# Editing an antibody against a nitrogenase-associated protein

An aspartate at the end of a loop, held between two antibody lysines in the starting model, was the most distinctive residue of this site. It belonged to the target, a nitrogenase-associated protein from Pseudomonadota, and the binder was an antibody Fv. All structures and binding effects described here were predicted by computation, not measured in a laboratory.

Target sequence: MATVHFWGKPGCQTNIRQQAILRAAGHELILHDLLHEAWSPQRLLDFFIDLPVEAWFNMNAPKVKSGEISPDLFDTSSALKAMIAEPILIRRPLIEIGTVRLAGFDAARLETLIGLNGKTVPDTCSASVAGHGGQAK

Starting design: VH: EVKLEESGGGLVQPGGSMKLSCVASRFTLLVKKINWVRQSPEKGLEWVAQIELVFSIIATHYAESVKGRFTISRDDSKSSVYLQMNNLRAEDTGIYYCTGGKLGNWGQGTLVTVSA VL: DIVMTQAAPSVPVTPGESVSISCRSSKSVLGYRRYIDLYWFLQRPGQSPQLLIYRAKFRSSGVPDRFSGSGSGTAFTLRISRVEAEDVGVYYCMQKLDDSATFGAGTKLELK

A model of the two together, with the target as the first chain:
């Protein structure tokens, strides 16, 4: 029904479930390895342009969980530089459908755009807690 | 919240030197970017300098009006950023603020007066 | 070198009105075609600047939704709906480019 480009982490169970939902809804998937993609600042920004910078981050990344990196302290330039240097910081999955680009598995928006047959799944496989002691209050 | 406090301002003669400090309550090794911005009645707000730490690389940037005279630095063990100002001129007079990379956290400012 | 122009040095307003404040840049961001690194600040009398809007359209934490930003390329607008007495002060735009930054001269919002 639609061709969906999906950038994820190989072996991530949440990404596998998201892929299965898309296939069960009849869509063709083209899978990409987010961690080894040749990202540029412009390509990443195309997925993020409608989101605040703190929403661009993988909250489960080790440096975010430990508080070494606090997403709310980044501007656009510093976030893109960090994500190109360490792609694990990039929020997963990144999804491209034609000219539309999404960051994260937004089931409501995907239902509207291409249809999921009413299926939903959490954006992440567990309740993510932003940072340990590094979370700004 | 990140709290920032500037200090080190005062009166100085033209050609003199002064060092400003910016201390952050949570602006430690985890904070990647700090700016200095100054304000005067004649010029309004004027960006002065920036220091950025991306992982292990320190990058500094300066407004053209201060290049060669001002040096920005950091001491992460003291959660501090500094602005060393040399060969000061009357046009450097103003209130100096430090602020975060997103420019959302501002200190109260420290007054620098360059006058004979 | 960027020059940021705020053509109106002051704007009179009656509480409850909506107003728009304009800002124009002499140079668009060339490196990121969809990237707009434009900021709006409010400085109330006797206070430090307060960030209102970043990336042309995103409100900073705690900023009421009656503040909104729009624009692209070289022309930008801050809209304030239902102006309140606490909104008086000087509004500055600022553009970041190539790790440098430039402020506009400011637009003072005054009660009539």
């Amino acid at each position: 029904m639609a061709t969906v480009h999906f950038w994820g982490k190989p072996g991530c169970q949440t990404n596998i479930r998201q892929q299965a939902i898309l296939r069960a809804a009849g869509h063709e998937l083209i899978l990409h390895d987010l961690l080894h993609e040749a990202w540029s600042p412009q390509r990443l920004l195309d997925f993020f342009i409608d989101l605040p910078v703190e929403a661009w981050f993988n909250m489960n990344a080790p440096k975010v969980k430990s508080g070494e990196i606090s997403p709310d302290l980044f501007d656009t330039s510093s976030a893109l530089k960090a994500m190109i240097a360490e792609p694990i910081l990039i929020r997963r999955p990144l999804i491209e459908i034609g000219t539309v680009r999404l960051a994260g598995f937004d089931a409501a928006r995907l239902e509207t755009l291409i249809g999921l047959n009413g299926k939903t799944v959490p954006d992440t496989c567990s309740a993510s807690v932003a940072g340990h002691g590094g979370q700004a209050k | 919240e990140v709290k920032l406090e500037e200090s080190g301002g005062g009166l100085v003669q033209p050609g003199g030197s002064m060092k400003l400090s910016c201390v952050a309550s949570r602006f430690t090794l985890l904070v990647k970017k700090i700016n200095w911005v100054r304000q005067s009645p004649e010029k309004g707000l004027e960006w002065v300098a920036q220091i950025e730490l991306v992982f292990s690389i320190i990058a500094t940037h300066y407004a053209e009006s201060v290049k060669g005279r001002f040096t920005i630095s950091r001491d992460d063990s003291k959660s501090s950023v500094y602005l060393q100002m040399n060969n000061l001129r009357a046009e450097d007079t103003g209130i100096y603020y430090c602020t975060g990379g997103k420019l959302g956290n501002w200190g109260q400012g420290t007054l620098v007066t360059v006058s004979a | 070198d960027i020059v940021m122009t705020q053509a109106a040095p002051s704007v009179p307003v009656t509480p409850g009105e909506s107003v728009s404040i304009s800002c124009r840049s002499s140079k668009s961001v060339l490196g990121y075609r969809r990237y707009i690194d434009l900021y709006w600040f409010l400085q109330r009398p006797g206070q430090s600047p307060q960030l209102l809007i970043y990336r042309a359209k995103f409100r900073s934490s705690g900023v009421p939704d009656r503040f909104s930003g729009s624009g692209s390329g070289t022309a930008f607008t801050l809209r304030i709906s239902r102006v309140e007495a606490e909104d008086v002060g000087v509004y500055y735009c600022m553009q970041k480019l190539d790790d440098s930054a430039t402020f506009g001269a400011g637009t003072k919002l005054e009660l009539k």

Binder residues are marked VH or VL and numbered sequentially along each chain. A script chose the edits, and each trial built on the incumbent, the best design so far.

Trial 1. VH F55Q replaced a ring that rested on target A85 and E86, and VH G101D replaced a glycine that grazed target D75. The outcome was a predicted loss of binding. No reliable pose emerged, but giving up ring packing or placing an acid beside target D75 could each have hurt.

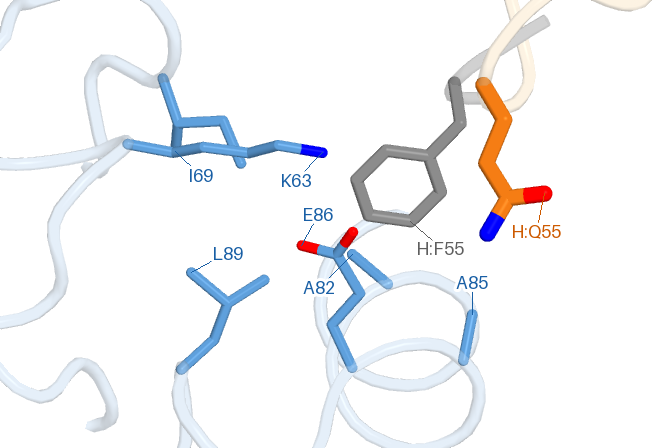
VH F55Q overlaid on the earlier pose, with the old side chain gray, the new one orange and target residues, including A85 and E86, blue. In every panel, a dashed line is a polar contact in that particular model; only those that persist from model to model count as bonds in the text.

Trial 2. VH L30R changed a leucine lying against target G67 and E68, while VL R34Y and VL D99T changed the salt-bridge partners of target D46 and K81. Benchmarked against the incumbent, the variant ranked lower for predicted binding. Its contacts were uncertain, though removing two charge pairs was a plausible cause.

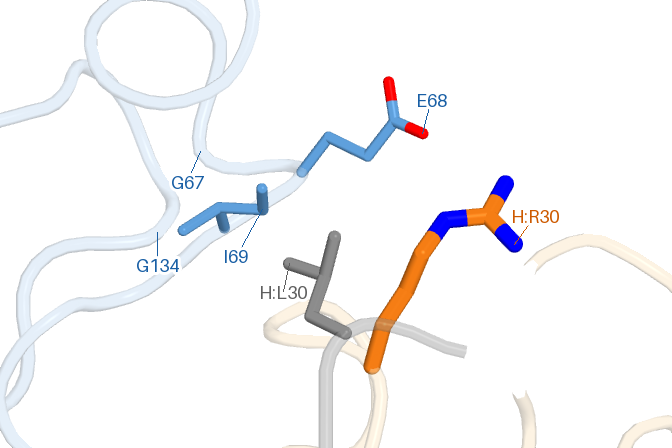
VH L30R overlaid on the earlier pose, near target G67, E68 and I69.

Trial 3. VH K102H altered a CDR-H3 lysine that paired with target E54 and lay along L73, F74 and D75. It came with VL G31L, at a position without steady contact. Relative to the incumbent, the edits made the modelled interaction weaker. The variant could not be placed with confidence, but histidine, shorter and mostly neutral, may have served target E54 poorly.

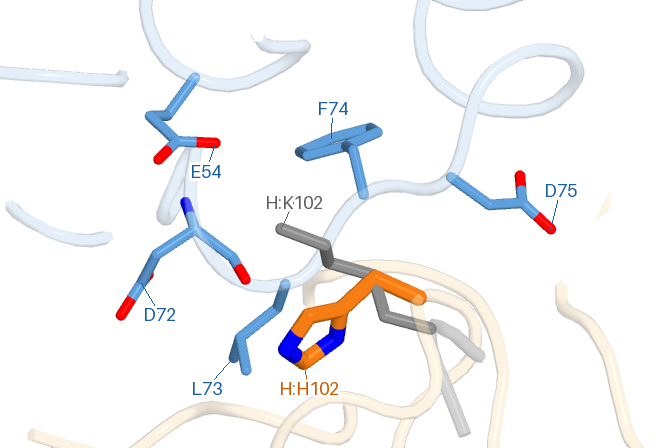
VH K102H with target E54, L73, F74 and D75.

Trial 4. VL Y35L swapped out a ring touching target L45, and VL R55W an arginine hydrogen-bonded to the backbone of target I49 and L51. The predicted change in binding was a large decrease. No dependable pose was found. Tryptophan cannot reproduce arginine's fan of hydrogen-bond donors, although the missing tyrosine could also have mattered.

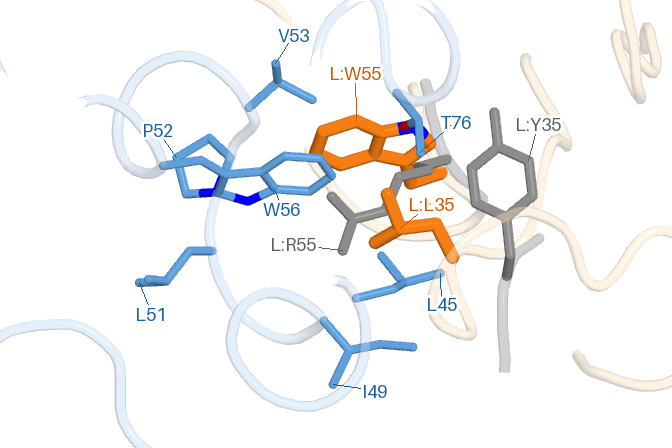
VL R55W and VL Y35L overlaid on the earlier pose, near target L45, I49 and L51.

Trial 5. VH V31F, VH S56G and VH K102R came together. The valine had brushed target L73, the serine had no steady partner, and the lysine had bridged to target E54. The outcome was a large predicted gain in binding, and the variant became the incumbent. VH R102 kept the salt bridge and hydrogen-bonded to the backbone of target D72 and F74, while its own backbone bonded to that of target L73. Elsewhere, VL Y54 gained a bond to the backbone of target V53, and VH L30 left target E68. The other two new residues made no steady contact, so arginine's extra donors were the likeliest explanation, though the edit was never tested alone.

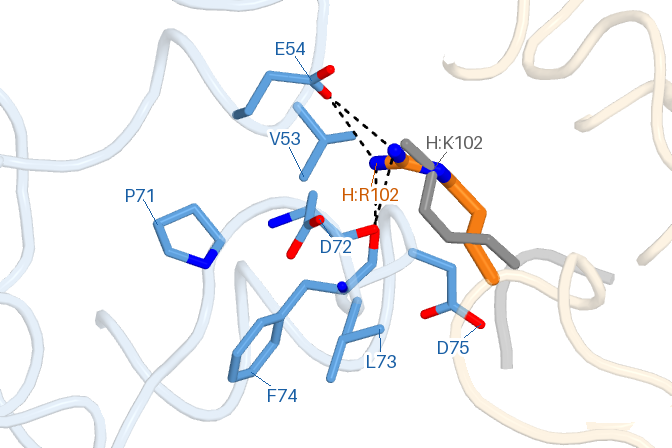
VH K102R with target E54, D72, L73, F74 and D75.

Trial 6. VH F55Y added a hydroxyl to the ring on target A82, A85 and E86. VL K96M removed a lysine paired with target D75, and VL D99N changed an aspartate that now only skimmed target S77 and K81. Against the incumbent, the variant ranked far lower for predicted binding. With no trustworthy pose, the cause could only be inferred, and the lost charge beside target D75 was the main suspect.

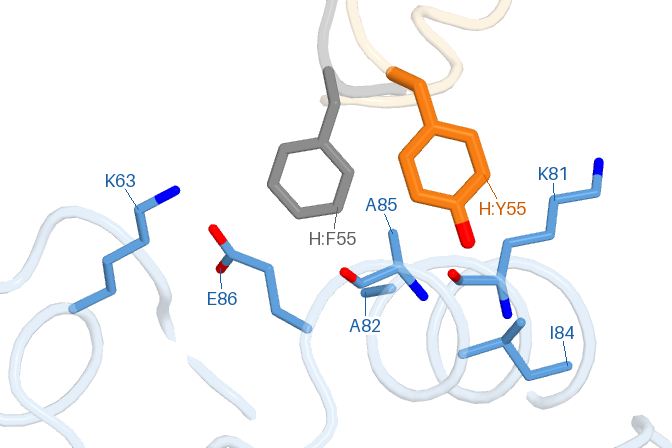
VH F55Y overlaid on the earlier pose, near target A82, A85 and E86.

Trial 7. VH F55Y, on the same patch, was combined with VH I34M and VL R34G. The isoleucine had no steady contact, and the arginine now leaned on target Q42. The edits made the modelled interaction far weaker. VH Y55 packed only against target A85, and neither other new residue held a contact, although VL Y32 reached target Q42 and VL R33 paired with target D46. Glycine may have loosened CDR-L1, or methionine may have disturbed packing within VH.

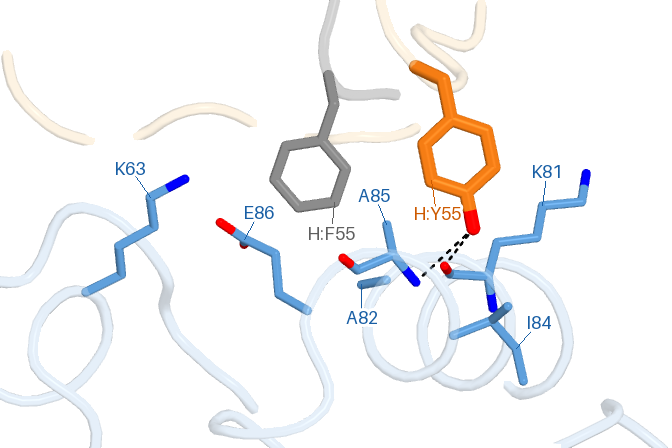
VH F55Y with target K81, A82, A85 and E86.

Trial 8. VH R102L replaced the arginine holding target E54 and the backbone from D72 to F74, and VL R34I replaced the one on target Q42. Predicted binding fell steeply. The pose was unresolved, but a leucine side chain offers neither charge nor hydrogen bonds, which probably accounted for some of the loss.

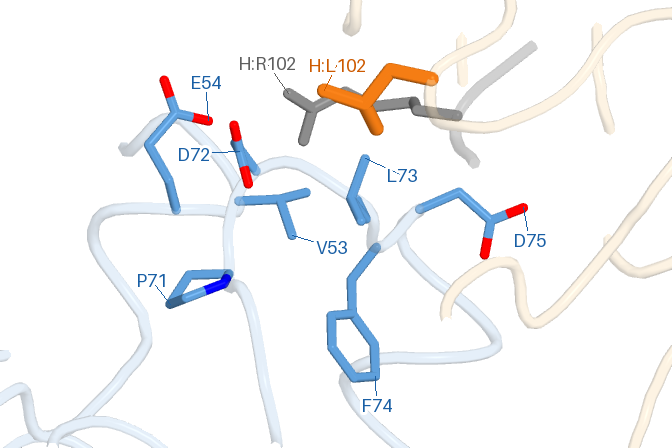
VH R102L with target E54, D72, L73 and F74.

Trial 9. VH K32I changed a lysine with no steady partner, and VH F55Y again changed the ring on target A82, A85 and E86. The outcome was a predicted gain in binding, and both edits were carried forward. VH Y55 lay against target A85 and E86 and hydrogen-bonded to the latter, while VH I32 made no steady contact. Either the new bond or an indirect effect on CDR-H1 could have helped. The tyrosine's earlier losses therefore probably owed more to its companion edits.

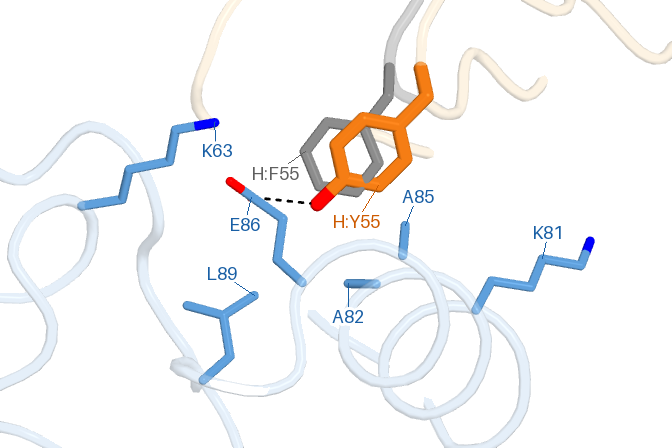
VH F55Y with target K63, A85, E86 and L89.

Trial 10. VL R33H, VL Y35Q and VL F58G were tried together. The arginine had grazed target Q42, the tyrosine had covered target L45, I49 and T76, and the phenylalanine target D50, L51 and P52. Benchmarked against the incumbent, the variant ranked far lower for predicted binding. VL H33 settled on target P41, Q42 and L45, with a hydrogen bond to Q42. However, VL Q35 made only glancing contact, VL G58 held none, and VH Y55 lost target E86. Removing two rings apparently outweighed the contacts gained.

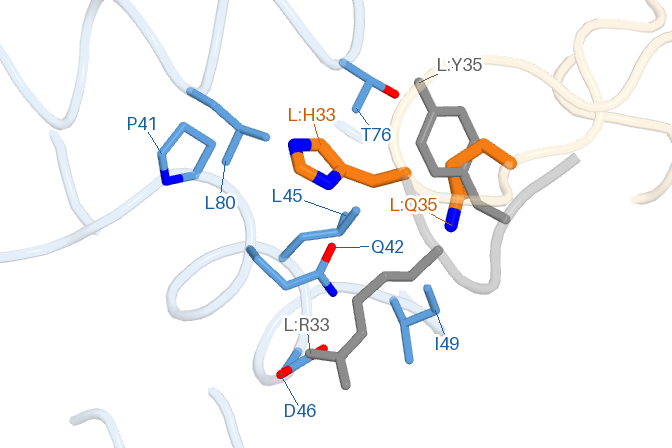
VL R33H and VL Y35Q with target P41, Q42, L45, I49 and T76.

Trial 11. VH Y55F removed the hydroxyl from the tyrosine bonded to target E86, and VL Y32E changed a residue by then without steady contact. The edits made the modelled interaction neither clearly stronger nor weaker, so the incumbent stayed. VH F55 nestled among target K63, I69, A82, A85, E86 and L89, while VL E32 found no partner. Broader packing may have offset the lost bond, suggesting that either ring suited this position.

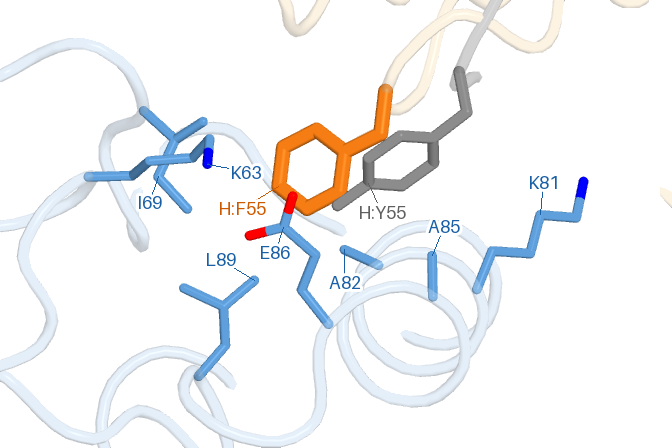
VH Y55F with target K63, I69, A82, A85, E86 and L89.

Trial 12. VL R34Y replaced an arginine that was again paired with target D46, and VL F58V shrank the side chain on target D50, L51 and P52. The predicted change in binding was a decrease. VL Y34 touched target I49, and VL V58 kept only target P52. New bonds from VL D98 to target S77 and K81 seemingly did not make up for the lost salt bridge and thinner packing.

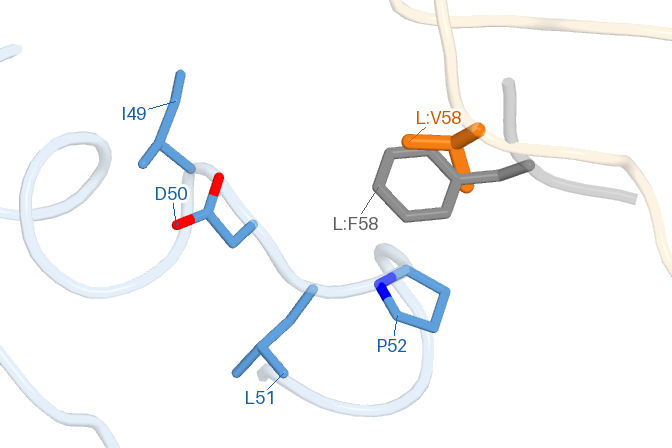
VL F58V with target D50, L51 and P52.

Trial 13. VL Y32N changed the unengaged tyrosine, and VL F58L changed the ring over target D50, L51 and P52. The outcome was a predicted loss of binding. VL N32 had no steady contact, and VL L58 only brushed target L51 and P52. Together with the glycine and valine variants, this suggested that the patch favored a broad, flat ring, although each came with other edits.

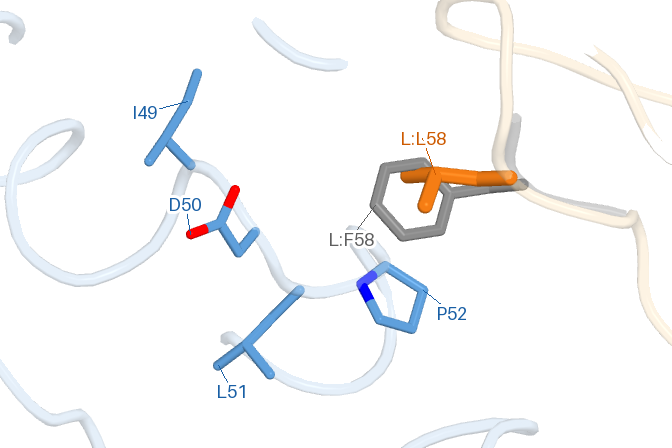
VL F58L with target D50, L51 and P52.

Trial 14. VH T28S altered a threonine without steady contact, and VL R33L an arginine that just reached target Q42. Against the incumbent, the variant ranked higher for predicted binding and took its place. VL L33 packed against target P41 and Q42, VL R34 gained a backbone hydrogen bond with target Q42, and VL Y54 met target P52. VH S28 stayed unengaged, so leucine's fit against the helix was the likelier cause, though it was not isolated.

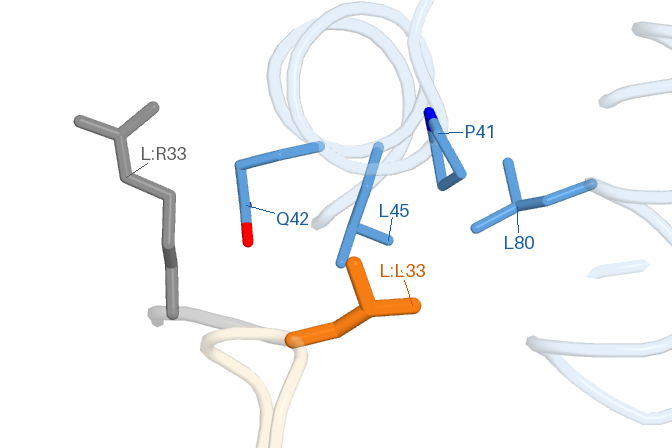
VL R33L near target P41, Q42 and L45, with the old binder overlaid on the new pose.

The best design came from trial 14 and ranked far above the start for predicted binding. It carried T28S, V31F, K32I, F55Y, S56G and K102R in VH, and R33L in VL.

Final design: VH: EVKLEESGGGLVQPGGSMKLSCVASRFSLLFIKINWVRQSPEKGLEWVAQIELVYGIIATHYAESVKGRFTISRDDSKSSVYLQMNNLRAEDTGIYYCTGGRLGNWGQGTLVTVSA VL: DIVMTQAAPSVPVTPGESVSISCRSSKSVLGYLRYIDLYWFLQRPGQSPQLLIYRAKFRSSGVPDRFSGSGSGTAFTLRISRVEAEDVGVYYCMQKLDDSATFGAGTKLELK

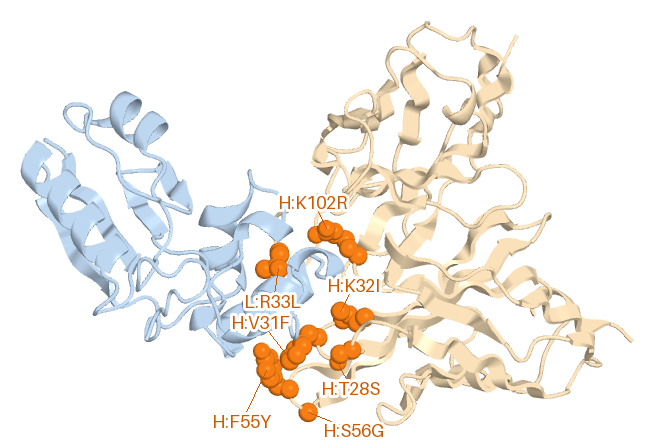
The final complex, with the target pale blue, the binder pale orange and side chains that differ from the start as orange spheres.

Overall, the predictions favored positive side chains facing this site's acids. Arginine suited VH 102, where it held both target E54 and the backbone from D72 to F74. VH K33 and VL K96 shared target D75, VL K57 met target D50, and VH E52 supplied the opposite charge for target K81. VL R55 hydrogen-bonded to the backbone of target I49 and L51, and VL Y54 to that of target V53.

Around those polar contacts, the models favored rings and nonpolar packing: phenylalanine at VL 58 over target P52, tyrosine at VL 35 on target L45 and T76, either of those rings at VH 55, and leucine at VL 33. In the final model, VH F31 also reached target E68, I69 and F74, and VH I32 touched target L73.

Because the edits came in groups, the cautions remained inferences. The predictions argued against histidine or leucine at VH 102, against removing the positive side chains at VL 34, VL 55 or VL 96, and against trading the rings at VL 35, VL 58 or VH 55 for smaller side chains.